# Side-chain variants of a nanobody against a Leptospira STAS domain protein

The starting design is a 126-residue nanobody (VHH), modelled against the N-terminal strands and a neighbouring helix of a STAS domain-containing protein from Leptospira. All structures and binding outcomes here are computed, and none is measured.

Target sequence: MEISKEDYSVETEKNRGRIKISGTLRLLNVDEYDPIISAIETVLDNSGRGKAVIDIKNLDFLNSAGIASLSRFVAVYDKKNFRNVEIKGNKNRYWQIAFLENVKKLRSEIQTSLE

Starting nanobody: EVQLLESGGGEVQPGGSLRLSCAASGFTFSSYQMSWYRQAPGKQREWVSTILGSGLKVTAESVKGRFTISRDNAKNTLYLQMSSLRAEDTAVYYCAASPPTPRLQLIENPDSVLYWGQGTLVTVKP

Predicted complex (target, then binder):
Amino acid sequence: MEISKEDYSVETEKNRGRIKISGTLRLLNVDEYDPIISAIETVLDNSGRGKAVIDIKNLDFLNSAGIASLSRFVAVYDKKNFRNVEIKGNKNRYWQIAFLENVKKLRSEIQTSLE
Amino acid sequence: EVQLLESGGGEVQPGGSLRLSCAASGFTFSSYQMSWYRQAPGKQREWVSTILGSGLKVTAESVKGRFTISRDNAKNTLYLQMSSLRAEDTAVYYCAASPPTPRLQLIENPDSVLYWGQGTLVTVKP
């Protein structure tokens, strides 16, 4: 499944516990991120006992509304222990380094990697 | 009365292109999710692509990169631009309207569809 607009895409393999977010996310307000949040939640809920991977290595930009929306999701999602969740980021995107550090402060059990 | 009228089907060579249209009336088009489904002979109806009122597109992996959904809210019209057509794309293509939902698991479910078109036949010749 692919979710797309002119500047970004989200690809999910919910049966394999994988989601890839790519491009530039500059949505106007937090509520416009709801379909993207729903995609993440669906992948996490359907990963079962397996590992879930959130891949943002090709996400070039995420505006403040997007950071707020994802951070709120991480803080309130309680259906699963995040121990089987990994977020893969890009070490060459400084906003991702700071974002992943903040994600670990919200949920210390989330695994993060920078490539 | 709600009506969804598909057009643009026909015969095409492999690798060819077609553009399907769906003229909608009888409801507030801009408020609905609009989708294309297809049904090949002897197969179940298969979700192809959905476009939200916001313009967000969701597309099945089998047609990703080849099919592009779009809408014109001023004309109450849904489109499907098909390219790189293959024999397995031969099917009756249906326009569909659903209430808006942010839940992705409902987007591809035909049980969420409120209104169906009559269908238009696309045949990709061998």

Numbering is sequential along each chain, with no antibody scheme. The binder's CDR2 runs beside the target's first strand, with Lys57 and Thr59 paired backbone to backbone with target Ser4 and Glu2. Binder Trp47, Val58 and Leu104 gather around target Met1, and Leu104, in CDR3, also reaches the helix. Binder Lys64 and Glu108 form salt bridges with target Glu11 and Lys14, respectively. Each round makes a swap in the parent sequence, meaning the best nanobody so far, and is judged against it.

Round 1. Thr59Ser, in CDR2, is predicted to be damaging and is not kept. Thr59 pairs with the backbone of target Glu2, whereas the serine variant cannot be placed reliably. Serine could make the same bond, so the loss may reflect threonine's stronger preference for an extended strand.

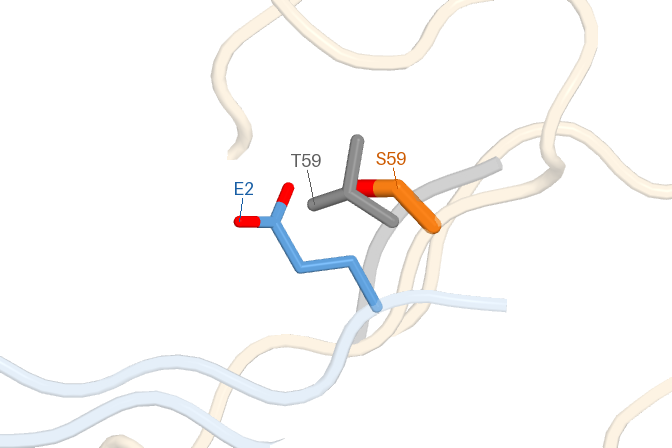
Thr59Ser beside target Glu2, with the old side chain in gray, the new one in orange and target residues in blue. Dashes in these pictures mark polar contacts in a single prediction; the text follows the consensus of the predictions, so the two can differ.

Round 2. Leu56Val, also in CDR2, is predicted to be highly advantageous and enters the parent sequence. Leucine rests against target Ile3, Lys5, Tyr8 and Pro35, while valine only grazes Ile3, Ser4, Lys5 and Tyr8. Elsewhere, binder Pro102 gains contact with target Asp34, and binder Glu108 leaves target Met1. A compact, strand-favoring residue may let the neighbouring segments settle better, despite touching less itself.

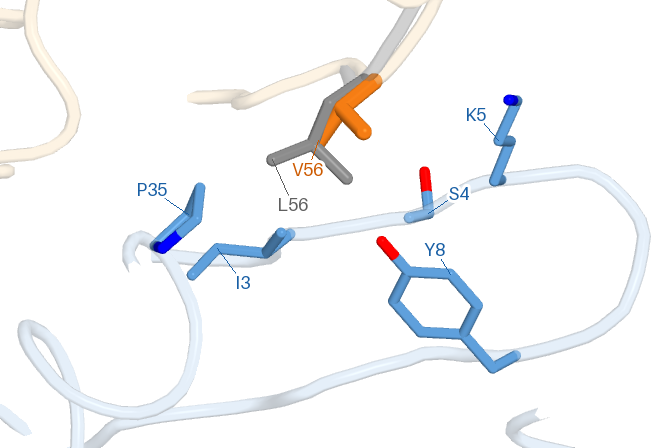
Leu56Val with target Ile3, Ser4, Lys5, Tyr8 and Pro35.

Round 3. Thr59Arg is predicted to be tolerated, leaving the parent sequence unchanged. Arginine preserves the backbone bond to target Glu2 and adds packing and a salt bridge with that residue. These bring no net gain, perhaps because ordering and desolvating a flexible side chain offsets the attraction.

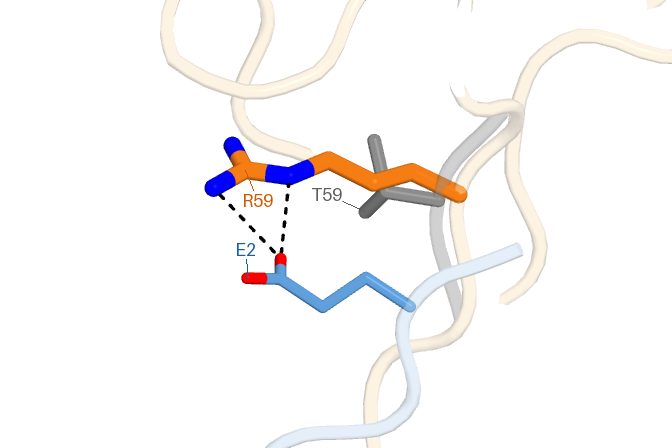
Thr59Arg beside target Glu2.

Round 4. For Lys57Ser, in CDR2, the predicted effect is severely damaging, and lysine stays. Lys57 bonds to target Ser4 through the backbone, yet the variant has no dependable binding mode. The side chain therefore seems to matter in a way this contact does not reveal.

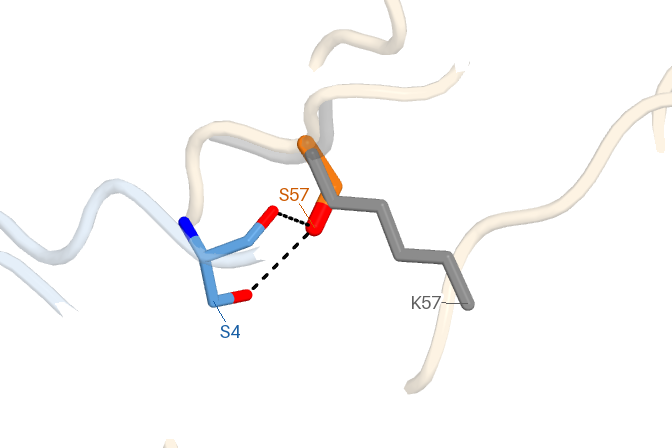
Lys57Ser beside target Ser4.

Round 5. Val56Thr is predicted to be damaging and is dropped. Both residues lightly brush target Ile3, Ser4, Lys5 and Tyr8, so the contacts do not separate them. Their shapes are similar, which suggests that a hydroxyl suits this partly nonpolar site less well than a methyl.

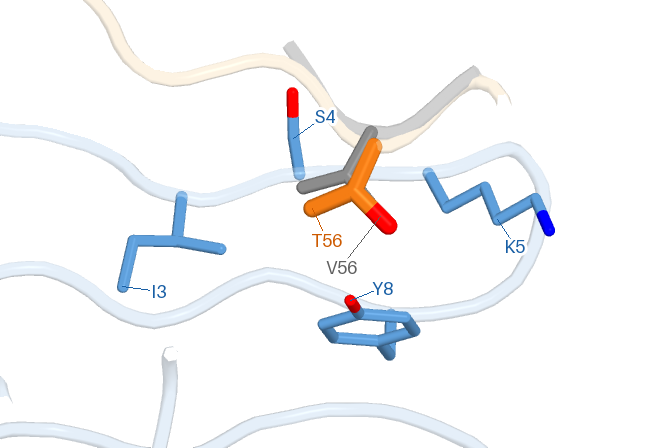
Val56Thr with target Ile3, Ser4, Lys5 and Tyr8.

Round 6. Val58Asp, in CDR2, is predicted to be strongly damaging, so valine remains. Val58 lies against target Met1 and Ile3, and with aspartate the complex becomes uncertain. Burying a charge against these hydrophobic side chains is probably costly.

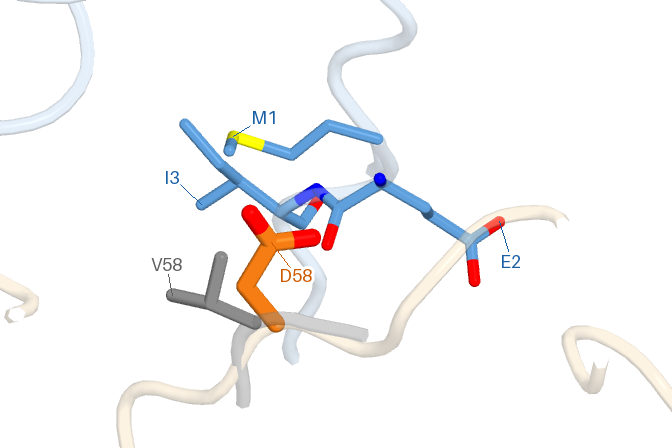
Val58Asp laid onto the earlier design's pose, with target Met1, Glu2 and Ile3.

Round 7. With Thr59Tyr, the prediction is severely damaging, and the swap is discarded. The parent's pairing with target Glu2 gives way to an unreliable placement. Since the long arginine is tolerated, the rigid ring is a likelier cause than size alone.

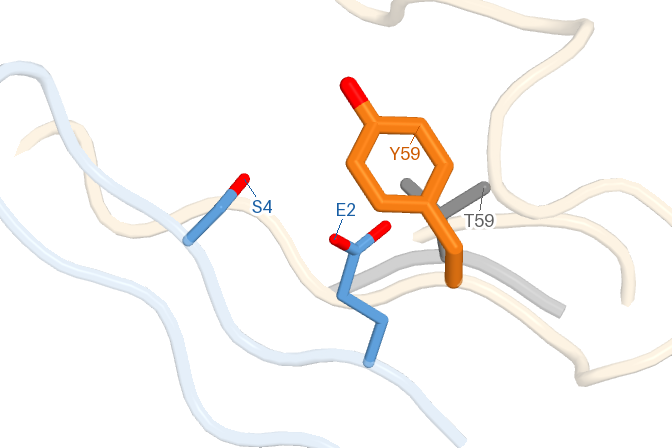
Thr59Tyr with target Glu2 and Ser4.

Round 8. Val56Ile is predicted to be highly damaging, and valine is retained. Isoleucine keeps the faint contacts with target Ile3, Ser4, Lys5 and Tyr8 and extends to Pro35. Leucine also reaches Pro35 and also ranks far below valine, suggesting little room for an extra carbon.

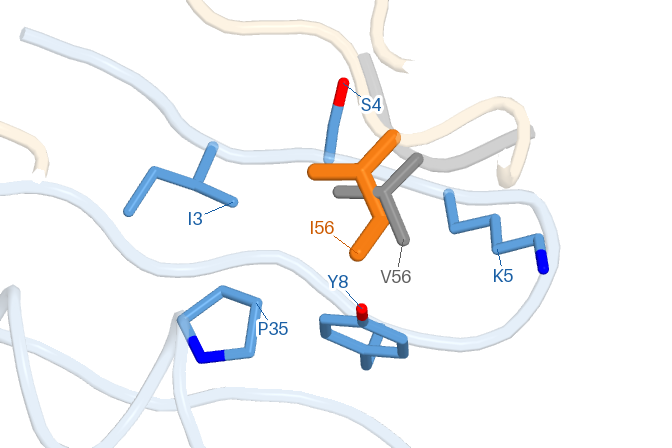
Val56Ile with target Ile3, Ser4, Lys5, Tyr8 and Pro35.

Round 9. Val58Tyr is set aside, as it is predicted to be severely damaging. No trustworthy arrangement replaces valine's fit against target Met1 and Ile3. Taken with the aspartate result, this points to a site that needs a side chain both small and nonpolar.

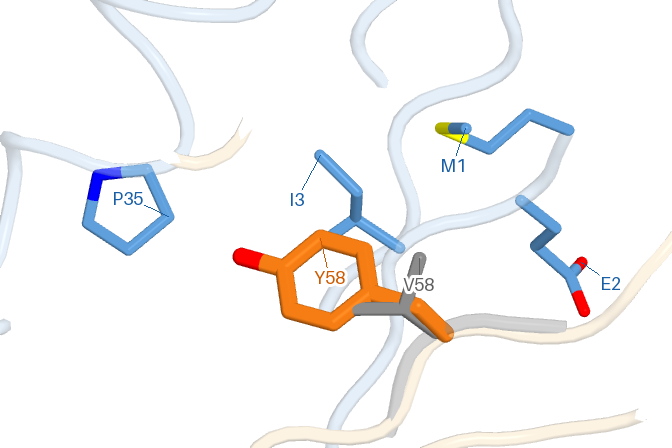
Val58Tyr laid onto the earlier design's pose, with target Met1, Glu2, Ile3 and Pro35.

Round 10. Leu104Ile, in CDR3, is predicted to be advantageous and is carried forward. Isoleucine retains leucine's contacts with target Met1, Ile3 and Ala39 and the backbone hydrogen bond to Ser38. It adds packing against Pro35 and Ser38, while binder Glu108 returns to target Met1. Branching nearer the backbone may better fit the space between strand and helix.

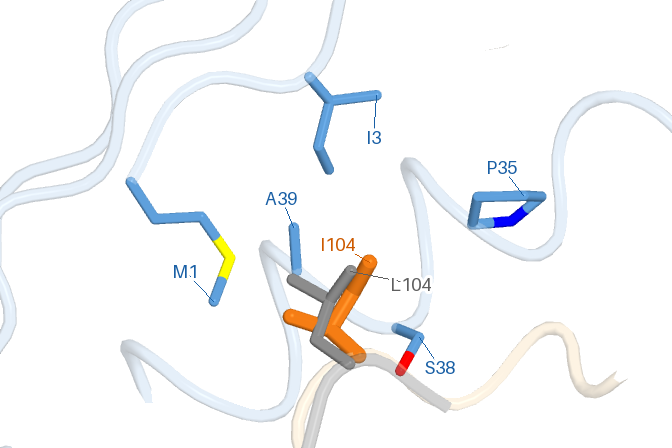
Leu104Ile with target Met1, Ile3, Pro35, Ser38 and Ala39.

Round 11. Lys57Arg is predicted to be neutral, and the parent sequence keeps lysine. The backbone bond to target Ser4 persists. Unlike serine, arginine is long and positively charged, and either property may let it stand in for lysine.

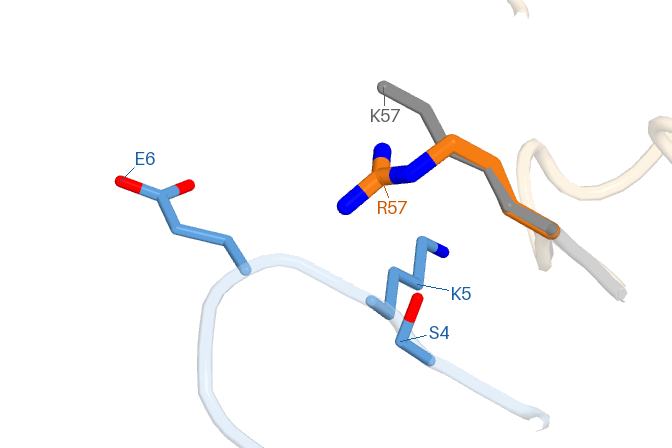
Lys57Arg with target Ser4, Lys5 and Glu6.

Round 12. Ser54Tyr, in CDR2, has an advantageous predicted effect and joins the parent sequence. Tyrosine keeps serine's backbone hydrogen bond to target Lys5, lies against Asp31 and Glu32, and hydrogen-bonds to Asp31. Binder Leu52 gains contact with target Pro35 as Ile104 loses it, and binder Glu108 leaves target Met1. The benefit plausibly comes from the ring and hydroxyl reaching the acidic start of the helix.

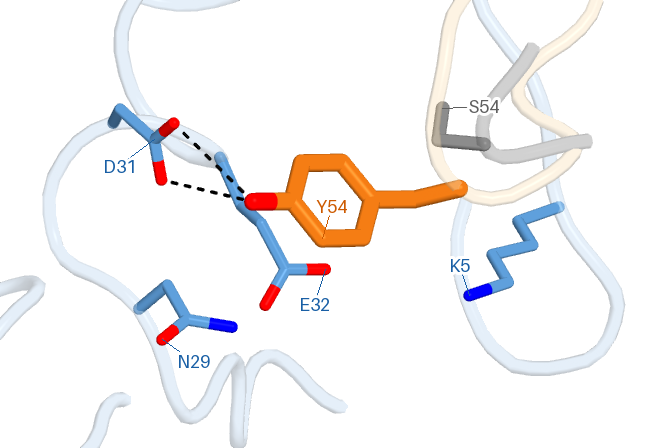
Ser54Tyr with target Lys5, Asn29, Asp31 and Glu32.

Round 13. Pro102Ser, in CDR3, is predicted to be tolerated but is not adopted. Serine sits against target Asp34 and Pro35 as proline does, and binder Glu108 regains target Met1. The proline ring appears dispensable for this contact.

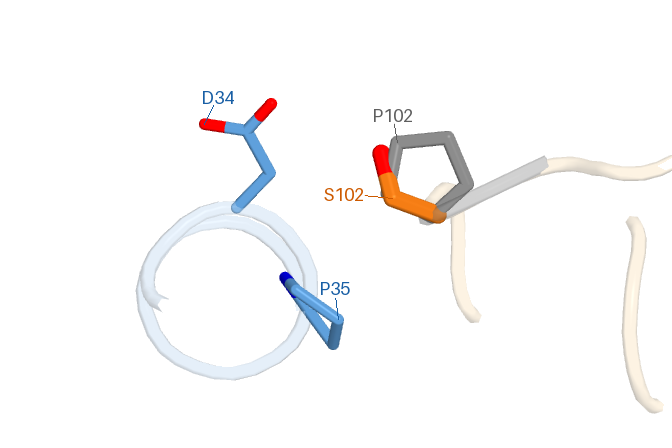
Pro102Ser with target Asp34 and Pro35.

Round 14. Leu52Met, in CDR2, is predicted to be damaging, so leucine stays. Either residue touches target Pro35, and in the variant binder Ile104 and Glu108 recover their contacts with target Pro35 and Met1. However, binder Tyr54 loses its hydrogen bond and packing with target Asp31, which may outweigh those gains.

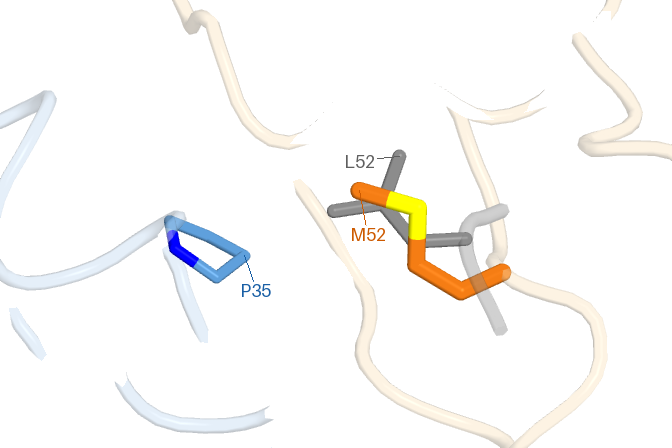
Leu52Met beside target Pro35.

Round 15. For Tyr54Thr, the prediction is damaging, and tyrosine is retained. The backbone bond to target Lys5 survives, but the contacts with Asp31 and Glu32 disappear, and binder Leu52 parts from target Pro35. Like serine, threonine seems too short to bring its hydroxyl to the helix.

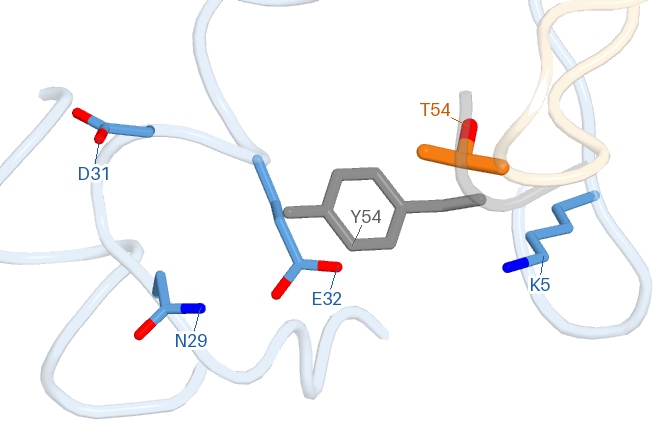
Tyr54Thr with target Lys5, Asn29, Asp31 and Glu32.

Round 16. Lys57Tyr is predicted to be strongly damaging and is not kept. Where the parent pairs with target Ser4, the variant has no well-defined position. Small serine and bulky tyrosine both fare badly while arginine is tolerated, suggesting a need for a long, flexible, positive side chain.

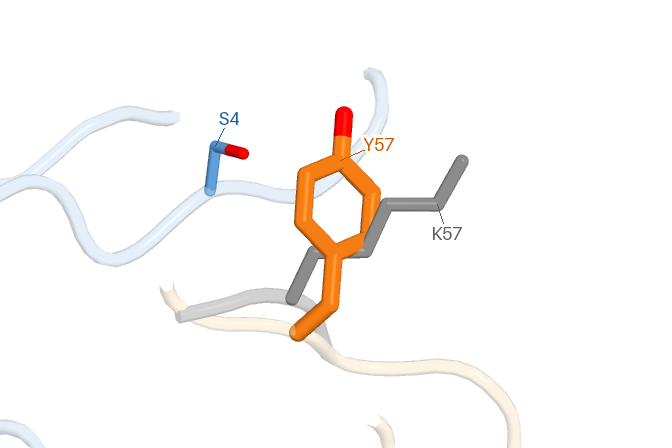
Lys57Tyr laid onto the earlier design's pose, with target Ser4.

The best design overall is Ser54Tyr+Leu56Val+Leu104Ile. It ranks far above the starting design, and its interface is predicted with confidence.

Final nanobody: EVQLLESGGGEVQPGGSLRLSCAASGFTFSSYQMSWYRQAPGKQREWVSTILGYGVKVTAESVKGRFTISRDNAKNTLYLQMSSLRAEDTAVYYCAASPPTPRIQLIENPDSVLYWGQGTLVTVKP

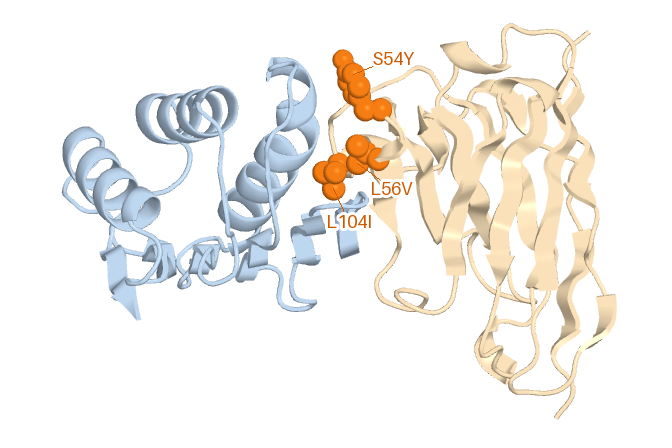
The final complex, with the target in pale blue, the binder in pale orange and the side chains changed from the start as orange spheres.

Against this target, the predictions favor a binder that pairs with the first strand, covers target Met1 and Ile3, and reaches the adjacent helix. Binder positions 57 and 59 carry the backbone pairing, yet their side chains matter: lysine or arginine suits 57, and threonine or arginine suits 59. The hydrophobic patch is best served by valine at 58 and isoleucine at 104, alongside Trp47, with a compact valine at 56. At the helix, the favored residues are tyrosine at 54 and leucine at 52, while 102 accepts proline or serine.

The predictions argue against serine or tyrosine at binder positions 57 and 59, an acidic or aromatic residue at 58, and a larger or more polar residue at 56. They also disfavor short side chains at 54 and methionine at 52, both of which forfeit the modelled contact with target Asp31.